User: What is the target, and where does the binder sit on it?

Target sequence: MGLDMYAHSIKADLVTDLSEVDAKVFNGKGGTKDGAEPDEFFVWRKHPNLHGWMEQLYKEKGGQNPDFNLNSLHLNRKDMEALKVDIEMNRLPETEGFFFGESDGSEREDDLKFVNQALSLIEQGHRIYYYAWW

Starting binder sequence: VPSPDELTPEERAEFERTARDNFDFLLEQRELMRGASGRQRRFLRRQYRRVARHYGNLVPYLDPSDAEFRALARAFIEEIRYDDQ

Co-folded model of the target and the binder:
């Protein structure tokens, strides 16, 4: 019970739903060619400040779900470059939620590892998606 | 996490809100699994099981007087147990 967080990758040419938010690729709702499946390449648990950063981006991209629960979010290269700077400068938003636990700063190295992996996958022609639930 | 008997009305609302989000996902996912096969179906089933287990942990915190919601919750829990065989 509590906030579980995931990053998935898939070759861009296998994706049929290119929505920036709530794309069908990532709630198991389909949206890929020929039954292709995403690869889960990163996970977090109870890291609310990263989740809050993602929620701000979700809303900025026009996300309509007030809970941001079980909703997908596409992450492009500019998003990952911005996230990298915000991680490096300790500018992830302070975020709270009943189920979210706490970010304590120990996540910084894993967050940078995620961003560098995501940027590498994007360079290889993948689309990257974040989603979470609690 | 507080016990079910210790919830404030506001805390109970948080449990109920996320439980409905989870439930809606599970209904849609079940339909997607019916239409899928092979590797795609295994991916959909893995996500279904993760969310269904999460939902099962929420059930004790839900309003016991909501008979319809609890009956549907029971059905999802039985599906999880059946799939594990």
């Amino acid at each position: 019970m509590g906030l579980d967080m995931y990053a998935h990758s898939i070759k861009a040419d296998l994706v049929t739903d290119l929505s920036e938010v709530d794309a069908k690729v990532f709630n198991g709702k389909g949206g890929t060619k020929d039954g292709a499946e995403p690869d889960e390449f990163f996970v977090w648990r109870k890291h609310p400040n990263l989740h809050g950063w993602m929620e701000q981006l979700y809303k900025e991209k026009g996300g309509q779900n007030p809970d941001f629960n079980l909703n997908s979010l596409h992450l492009n290269r500019k998003d990952m470059e911005a996230l990298k700077v915000d991680i490096e400068m300790n500018r992830l938003p302070e975020t709270e939620g009943f189920f979210f636990g706490e970010s304590d700063g120990s996540e910084r190295e894993d967050d940078l590892k995620f961003v560098n992996q995501a940027l590498s996958l994007i360079e290889q022609g993948h689309r990257i998606y974040y989603y979470a639930w609690w | 996490v507080p016990s079910p008997d210790e919830l404030t009305p506001e805390e109970r609302a948080e449990f109920e809100r996320t439980a409905r989000d989870n439930f809606d996902f599970l209904l849609e996912q079940r339909e997607l699994m019916r239409g899928a096969s092979g590797r795609q179906r295994r991916f959909l089933r893995r996500q279904y099981r993760r969310v269904a287990r999460h939902y099962g942990n929420l059930v004790p915190y839900l309003d016991p007087s909501d008979a319809e919601f609890r009956a549907l919750a029971r059905a999802f829990i039985e599906e999880i147990r059946y799939d594990d065989q």

Reply: The target is listed as a bacterial phosphoglycerate kinase, possibly one domain of it. The 85-residue minibinder lays its first two helices across a site made largely of loops. Target Met1, Leu70, Phe98, Phe99, Trp133 and Trp134 offer nonpolar surface, while target Lys29, Glu37, Glu40 and Asp67 add charges. All structures and outcomes here are computed predictions, with no experiment to confirm them.

User: In the first trial, would the binder mutations Glu14Asp/Leu44Phe help or hurt the interaction?

Reply: Hurt, and badly, in the prediction. Binder Glu14 rests on target Phe98, and binder Leu44 on target Gly28. A shorter acid may lose reach and a ring may crowd the loop, but the variant has no reliable placement to show this. The starting design remains the template, meaning the best so far, on which each trial builds.

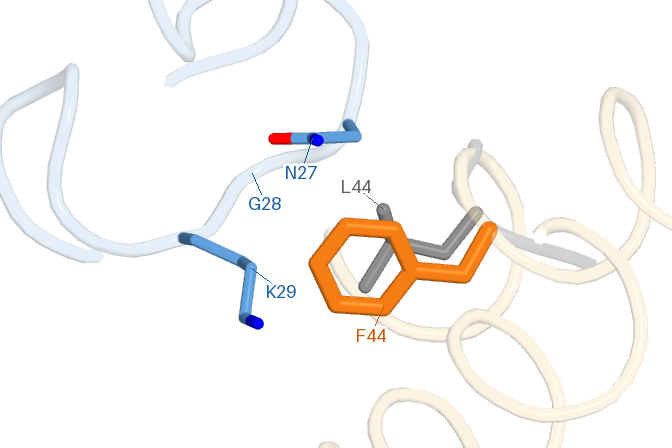
Leu44Phe beside target Asn27, Gly28 and Lys29, with the old side chain gray, the new one orange and target residues blue. The close-ups each come from a single predicted structure, whose polar contacts are dashed; the description keeps to bonds found in a majority of the models.

User: Consider Leu32Asp/Phe43Arg/Gln47Phe/His54Gln. Does it raise, lower or preserve binding?

Reply: It lowers predicted binding sharply. In the template, binder Phe43 lies against target His8, Glu37 and Pro38, and binder His54 against target Met1, Gly2, Trp133 and Trp134. Losing both rings could be costly, but the variant's position is uncertain and no single mutation can be blamed.

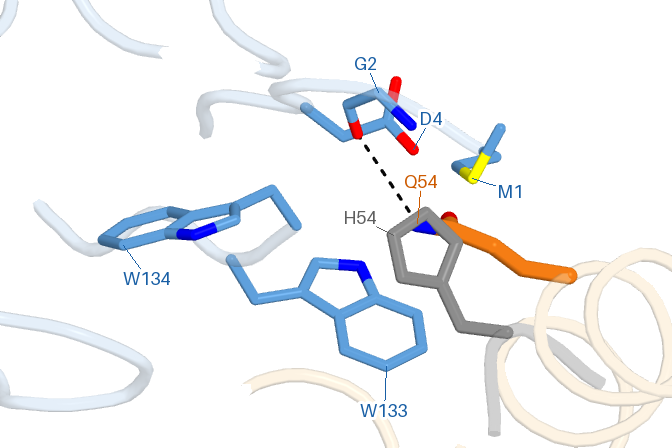
His54Gln among target Met1, Gly2, Trp133 and Trp134.

User: If we introduce Asn22His/His54Arg, should we expect the binder to improve?

Reply: Yes, improvement is expected, and this becomes the template. Binder position 22 trades a hydrogen bond to the backbone of target Trp134 for packing against target Leu70. Binder Arg54 leaves target Met1, keeps the other contacts of histidine and adds a salt bridge to target Asp4. Either mutation could supply the gain.

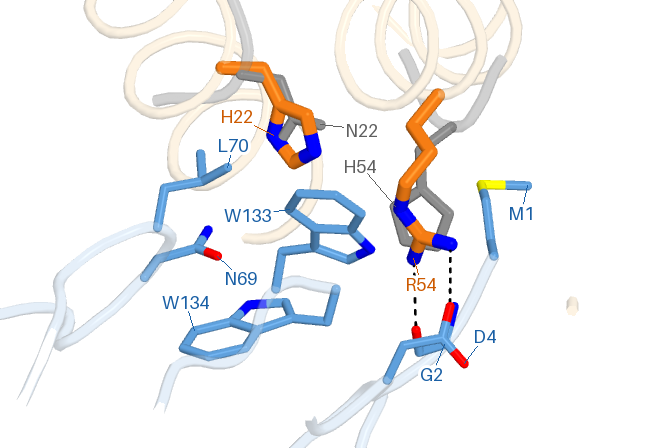
Asn22His/His54Arg with target Asp4, Leu70, Trp133 and Trp134.

User: Is complex formation favoured or disfavoured by Glu11Asp/Glu28Ser/Leu32Phe/Leu44Val?

Reply: Strongly disfavoured, as modelled. Binder Glu11, Leu32 and Leu44 meet target Phe98, Lys29 and Gly28 respectively, while binder Glu28 only grazes the target. Resizing them together may spoil the fit, though no dependable complex emerges to confirm it.

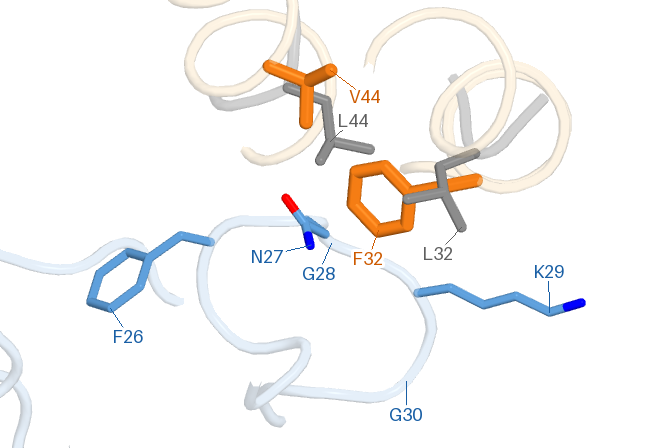
Leu32Phe/Leu44Val, overlaid on the template's pose, beside target Phe26 through Gly30.

User: Would His22Ile/Phe25Tyr help or hurt?

Reply: Hurt, with a large predicted loss. Binder Ile22 only brushes target Leu70, and binder Tyr25 keeps that contact but loses target Asn27. Nearby, binder Thr18 loses its hydrogen bond to target Asn69 and its packing against target Phe99, suggesting that the first helix sits less well.

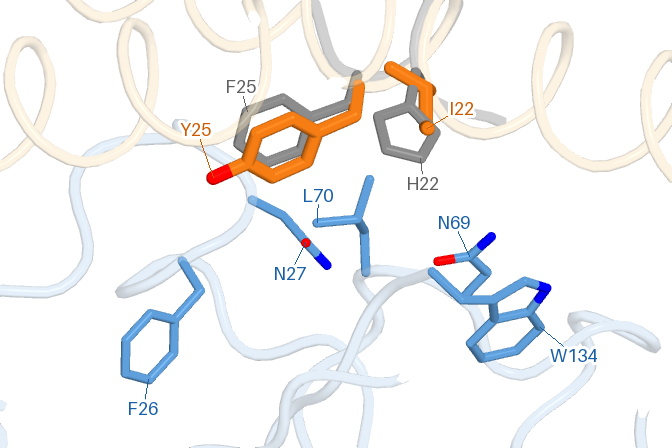
His22Ile/Phe25Tyr near target Asn27, Asn69, Leu70 and Trp134.

User: Consider Glu14Met/Arg46Leu/Arg50Tyr/Arg54Gln. Does it raise, lower or preserve binding?

Reply: It greatly lowers computed binding. Binder Arg46, Arg50 and Arg54 form salt bridges with target Glu37, Glu40 and Asp4 respectively. Stripping so much positive charge from the second helix plausibly leaves this acidic surface unmatched, but the new contacts cannot be read reliably.

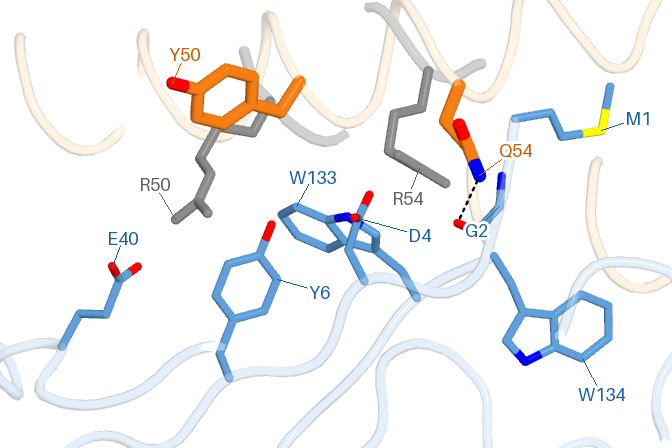
Arg50Tyr/Arg54Gln with target Asp4, Tyr6, Glu40 and Trp133.

User: With Leu32Gly/Gln47Glu, should we expect improvement?

Reply: Yes, improvement is expected, and both mutations join the template. Binder Gly32 gives up packing against target Lys29, which now pairs with binder Glu31, so removing the leucine may free the loop to settle. Binder Glu47 keeps the hydrogen bond to target Tyr131, despite the nearby negative charge of target Glu40. Their separate contributions are unknown.

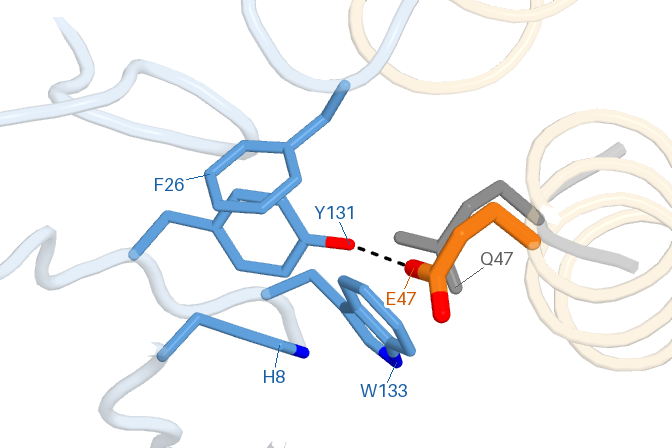
Gln47Glu among target His8, Phe26, Tyr131 and Trp133.

User: Is complex formation favoured or disfavoured by Glu14Arg/Asp21Ser/Gly32Ala/Phe43Trp?

Reply: Heavily disfavoured in the prediction. Binder Asp21 hydrogen-bonds to target Asn69, and binder Phe43 fits against target Phe26 and Pro38. Serine may be too short and tryptophan too large, but without a trustworthy pose that is conjecture.

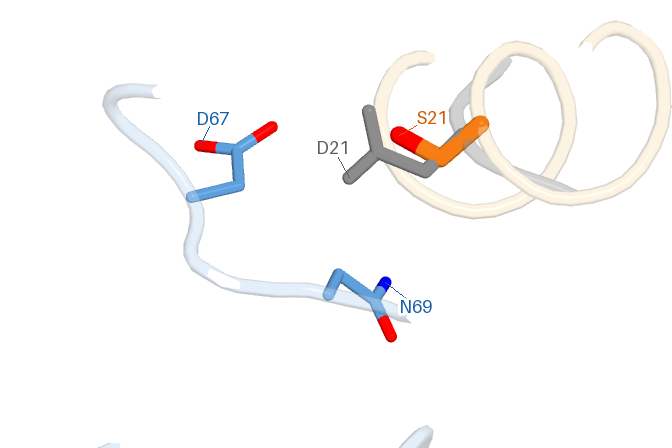
Asp21Ser, overlaid on the template's pose, beside target Asp67 and Asn69.

User: Would Glu31Ala/Arg54Gln help or hurt?

Reply: Neither, really: predicted binding is about the same, and the template stays. Binder Ala31 loses the salt bridge to target Lys29, and binder Gln54 loses the one to target Asp4. These bridges therefore look dispensable, perhaps because water competes well for such charges.

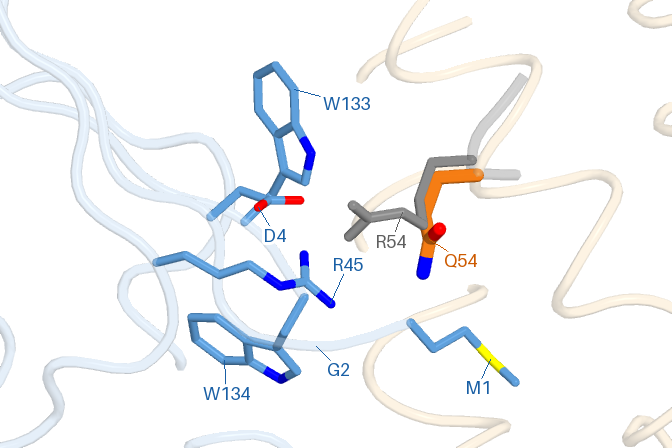
Arg54Gln near target Met1, Asp4, Arg45 and Trp133.

User: Consider Thr18Ile/Glu28Thr. Does it raise, lower or preserve binding?

Reply: It lowers modelled binding. Binder Ile18 still touches target Phe99 and Trp134, but has no hydroxyl to bond with target Asn69 or the Trp134 backbone. Binder Thr28 loses polar links to target Lys24 and Asn27. Since packing survives at both positions, the lost polar contacts are the likely cost.

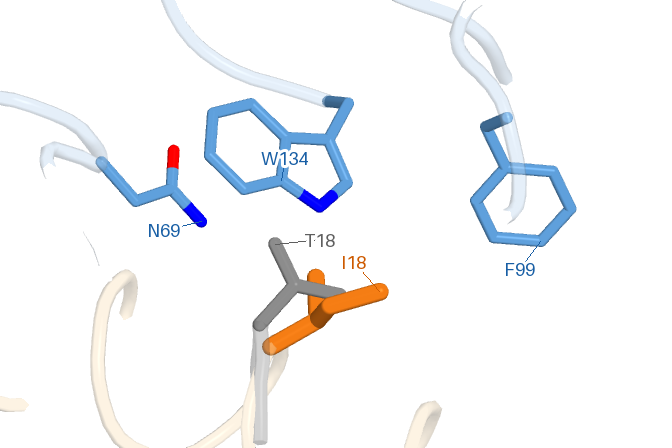
Thr18Ile with target Asn69, Phe99 and Trp134.

User: If we introduce Glu14Asp/Phe15Leu/Glu28Asp/Phe43Leu, should the binder improve?

Reply: No, expect a steep decline. Binder Asp14 scarcely reaches target Phe98, and binder Leu15 loses it altogether. Binder Leu43 meets target Glu37 instead of Phe26 and Pro38, while binder Asp28 still finds polar partners. Poorer coverage of the target's aromatic rings may explain the drop.

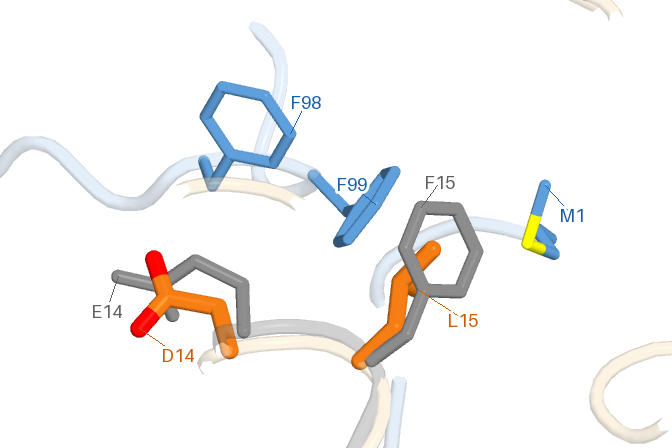
Glu14Asp/Phe15Leu beside target Met1, Phe98 and Phe99.

User: Is complex formation favoured or disfavoured by Asp21Glu/Gly32Leu?

Reply: Disfavoured, by a wide computed margin. Binder Glu21 keeps the same partners, target Asp67 and Asn69. Binder Leu32 leans on target Lys29, which loses its bridge to binder Glu31, and binder His22 loses target Leu70. Either larger side chain might nudge the helix out of place.

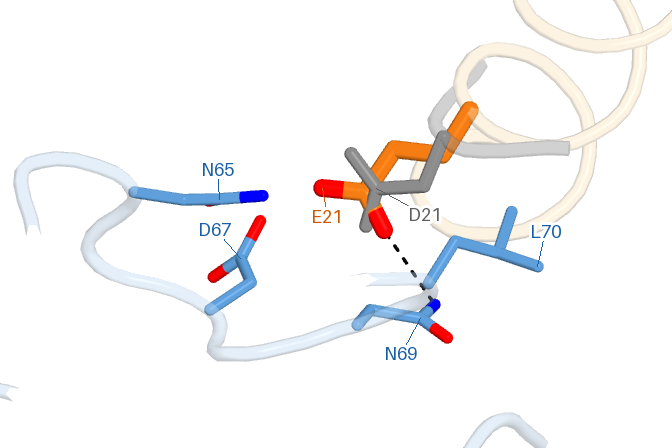
Asp21Glu near target Asn65, Asp67, Asn69 and Leu70.

User: Would Glu14Asp/Glu28Met/Ser37Asp/Leu44Ala help or hurt?

Reply: Hurt, according to the prediction. Binder Ala44 no longer reaches target Phe26, Asn27 or Gly28, binder Met28 retains only packing, and binder Asp14 just skims target Phe98. A new hydrogen bond from binder Asp37 to the backbone of target Gly35 apparently cannot compensate.

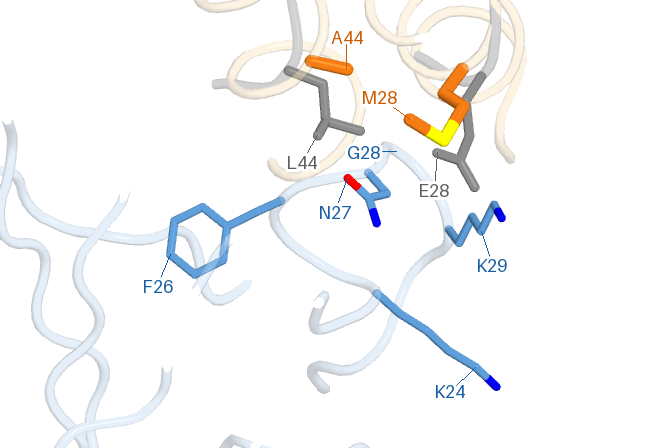
Glu28Met/Leu44Ala with target Lys24 and Phe26 through Lys29.

User: Consider His22Asn/Asn57Arg. Does it raise, lower or preserve binding?

Reply: It preserves predicted binding, and the template is unchanged. Binder Asn22 exchanges packing against target Leu70 for its original bond to the backbone of target Trp134, seemingly an even trade. Binder position 57 hardly contacts target Met1 with either side chain.

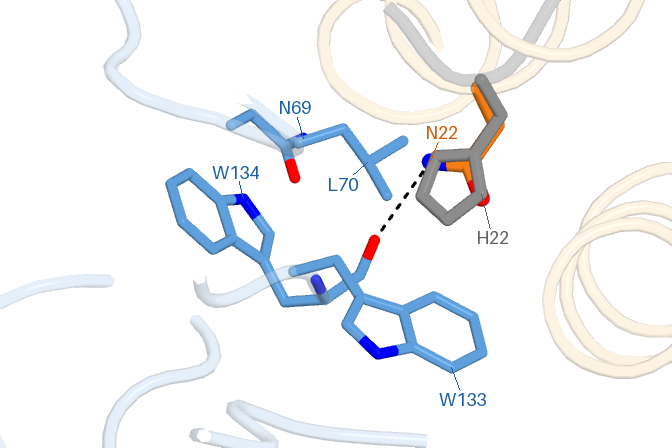
His22Asn among target Asn69, Leu70, Trp133 and Trp134.

User: Should we expect improvement from Arg41Leu/Arg54His/Ile77Leu/Tyr82Arg?

Reply: Yes, a gain is expected, and all four enter the template. Binder His54 nestles against target Met1, Trp133 and Trp134. It forgoes the bridge to target Asp4 but removes a like charge near target Arg45, which may help. The other three positions make no lasting target contact, though they could act through the binder's fold, so histidine cannot take sole credit.

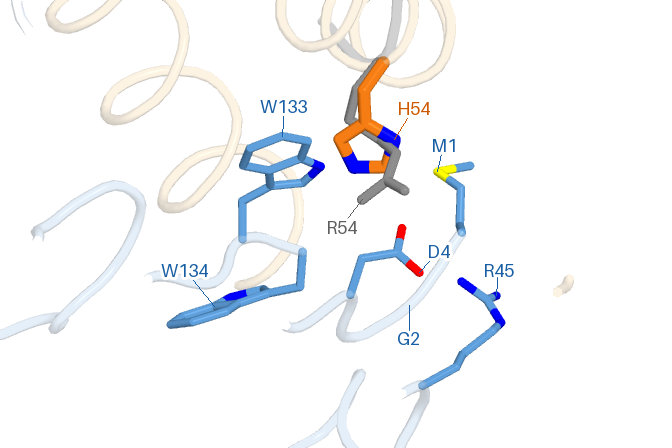
Arg54His with target Met1, Asp4, Arg45, Trp133 and Trp134.

User: Is complex formation favoured or disfavoured by Gly32Leu/His54Arg?

Reply: Disfavoured, as computed. Binder Leu32 returns to target Lys29, and binder Arg54 regains target Asp4 along with the repulsive neighbour, target Arg45. Binder Gln29 and Gln40 lose hydrogen bonds to the backbone of target Phe26 and Ala36 respectively. Leucine may be holding that stretch away, though this trial does not isolate it.

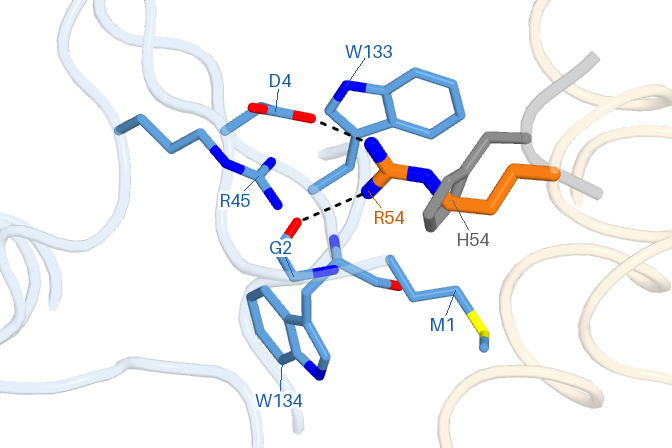
His54Arg near target Gly2, Asp4, Arg45, Trp133 and Trp134.

User: Which design is best overall?

Reply: The template from the fifteenth trial, which is predicted to bind far better than the start. It carries Asn22His/Leu32Gly/Arg41Leu/Gln47Glu/Ile77Leu/Tyr82Arg, with binder position 54 back at histidine.

Final sequence: VPSPDELTPEERAEFERTARDHFDFLLEQREGMRGASGRQLRFLRREYRRVARHYGNLVPYLDPSDAEFRALARAFLEEIRRDDQ

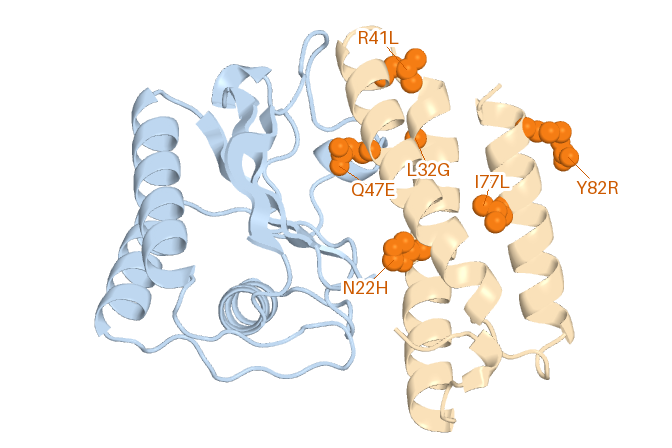
The whole final complex, with the target pale blue, the binder pale orange and side chains that differ from the start as orange spheres.

User: What does this target want from a binder?

Reply: The predictions favour close nonpolar packing supported by hydrogen bonds, although every trial combines mutations, so each position's role is inferred. On the first helix, binder Glu14 and Phe15 supply the length and ring to cover target Phe98 and Phe99. The small polar binder residues Thr18 and Asp21 bond to target Asn69, and binder Phe25 covers target Leu70. Histidine or asparagine suits binder position 22, and glycine is favoured at 32.

On the second helix, the predictions favour binder Phe43 against target Phe26 and Pro38, and binder Leu44 against target Gly28. Binder Glu47 bonds to target Tyr131, binder Arg50 pairs with target Glu40, and binder His54 fits against target Met1, Trp133 and Trp134, though arginine or glutamine can be tolerated there.

They disfavour combinations that shorten binder Glu14, replace the interface phenylalanines, resize binder Leu44, remove the hydroxyl of binder Thr18, restore bulk at binder position 32 or strip several target-facing arginines at once.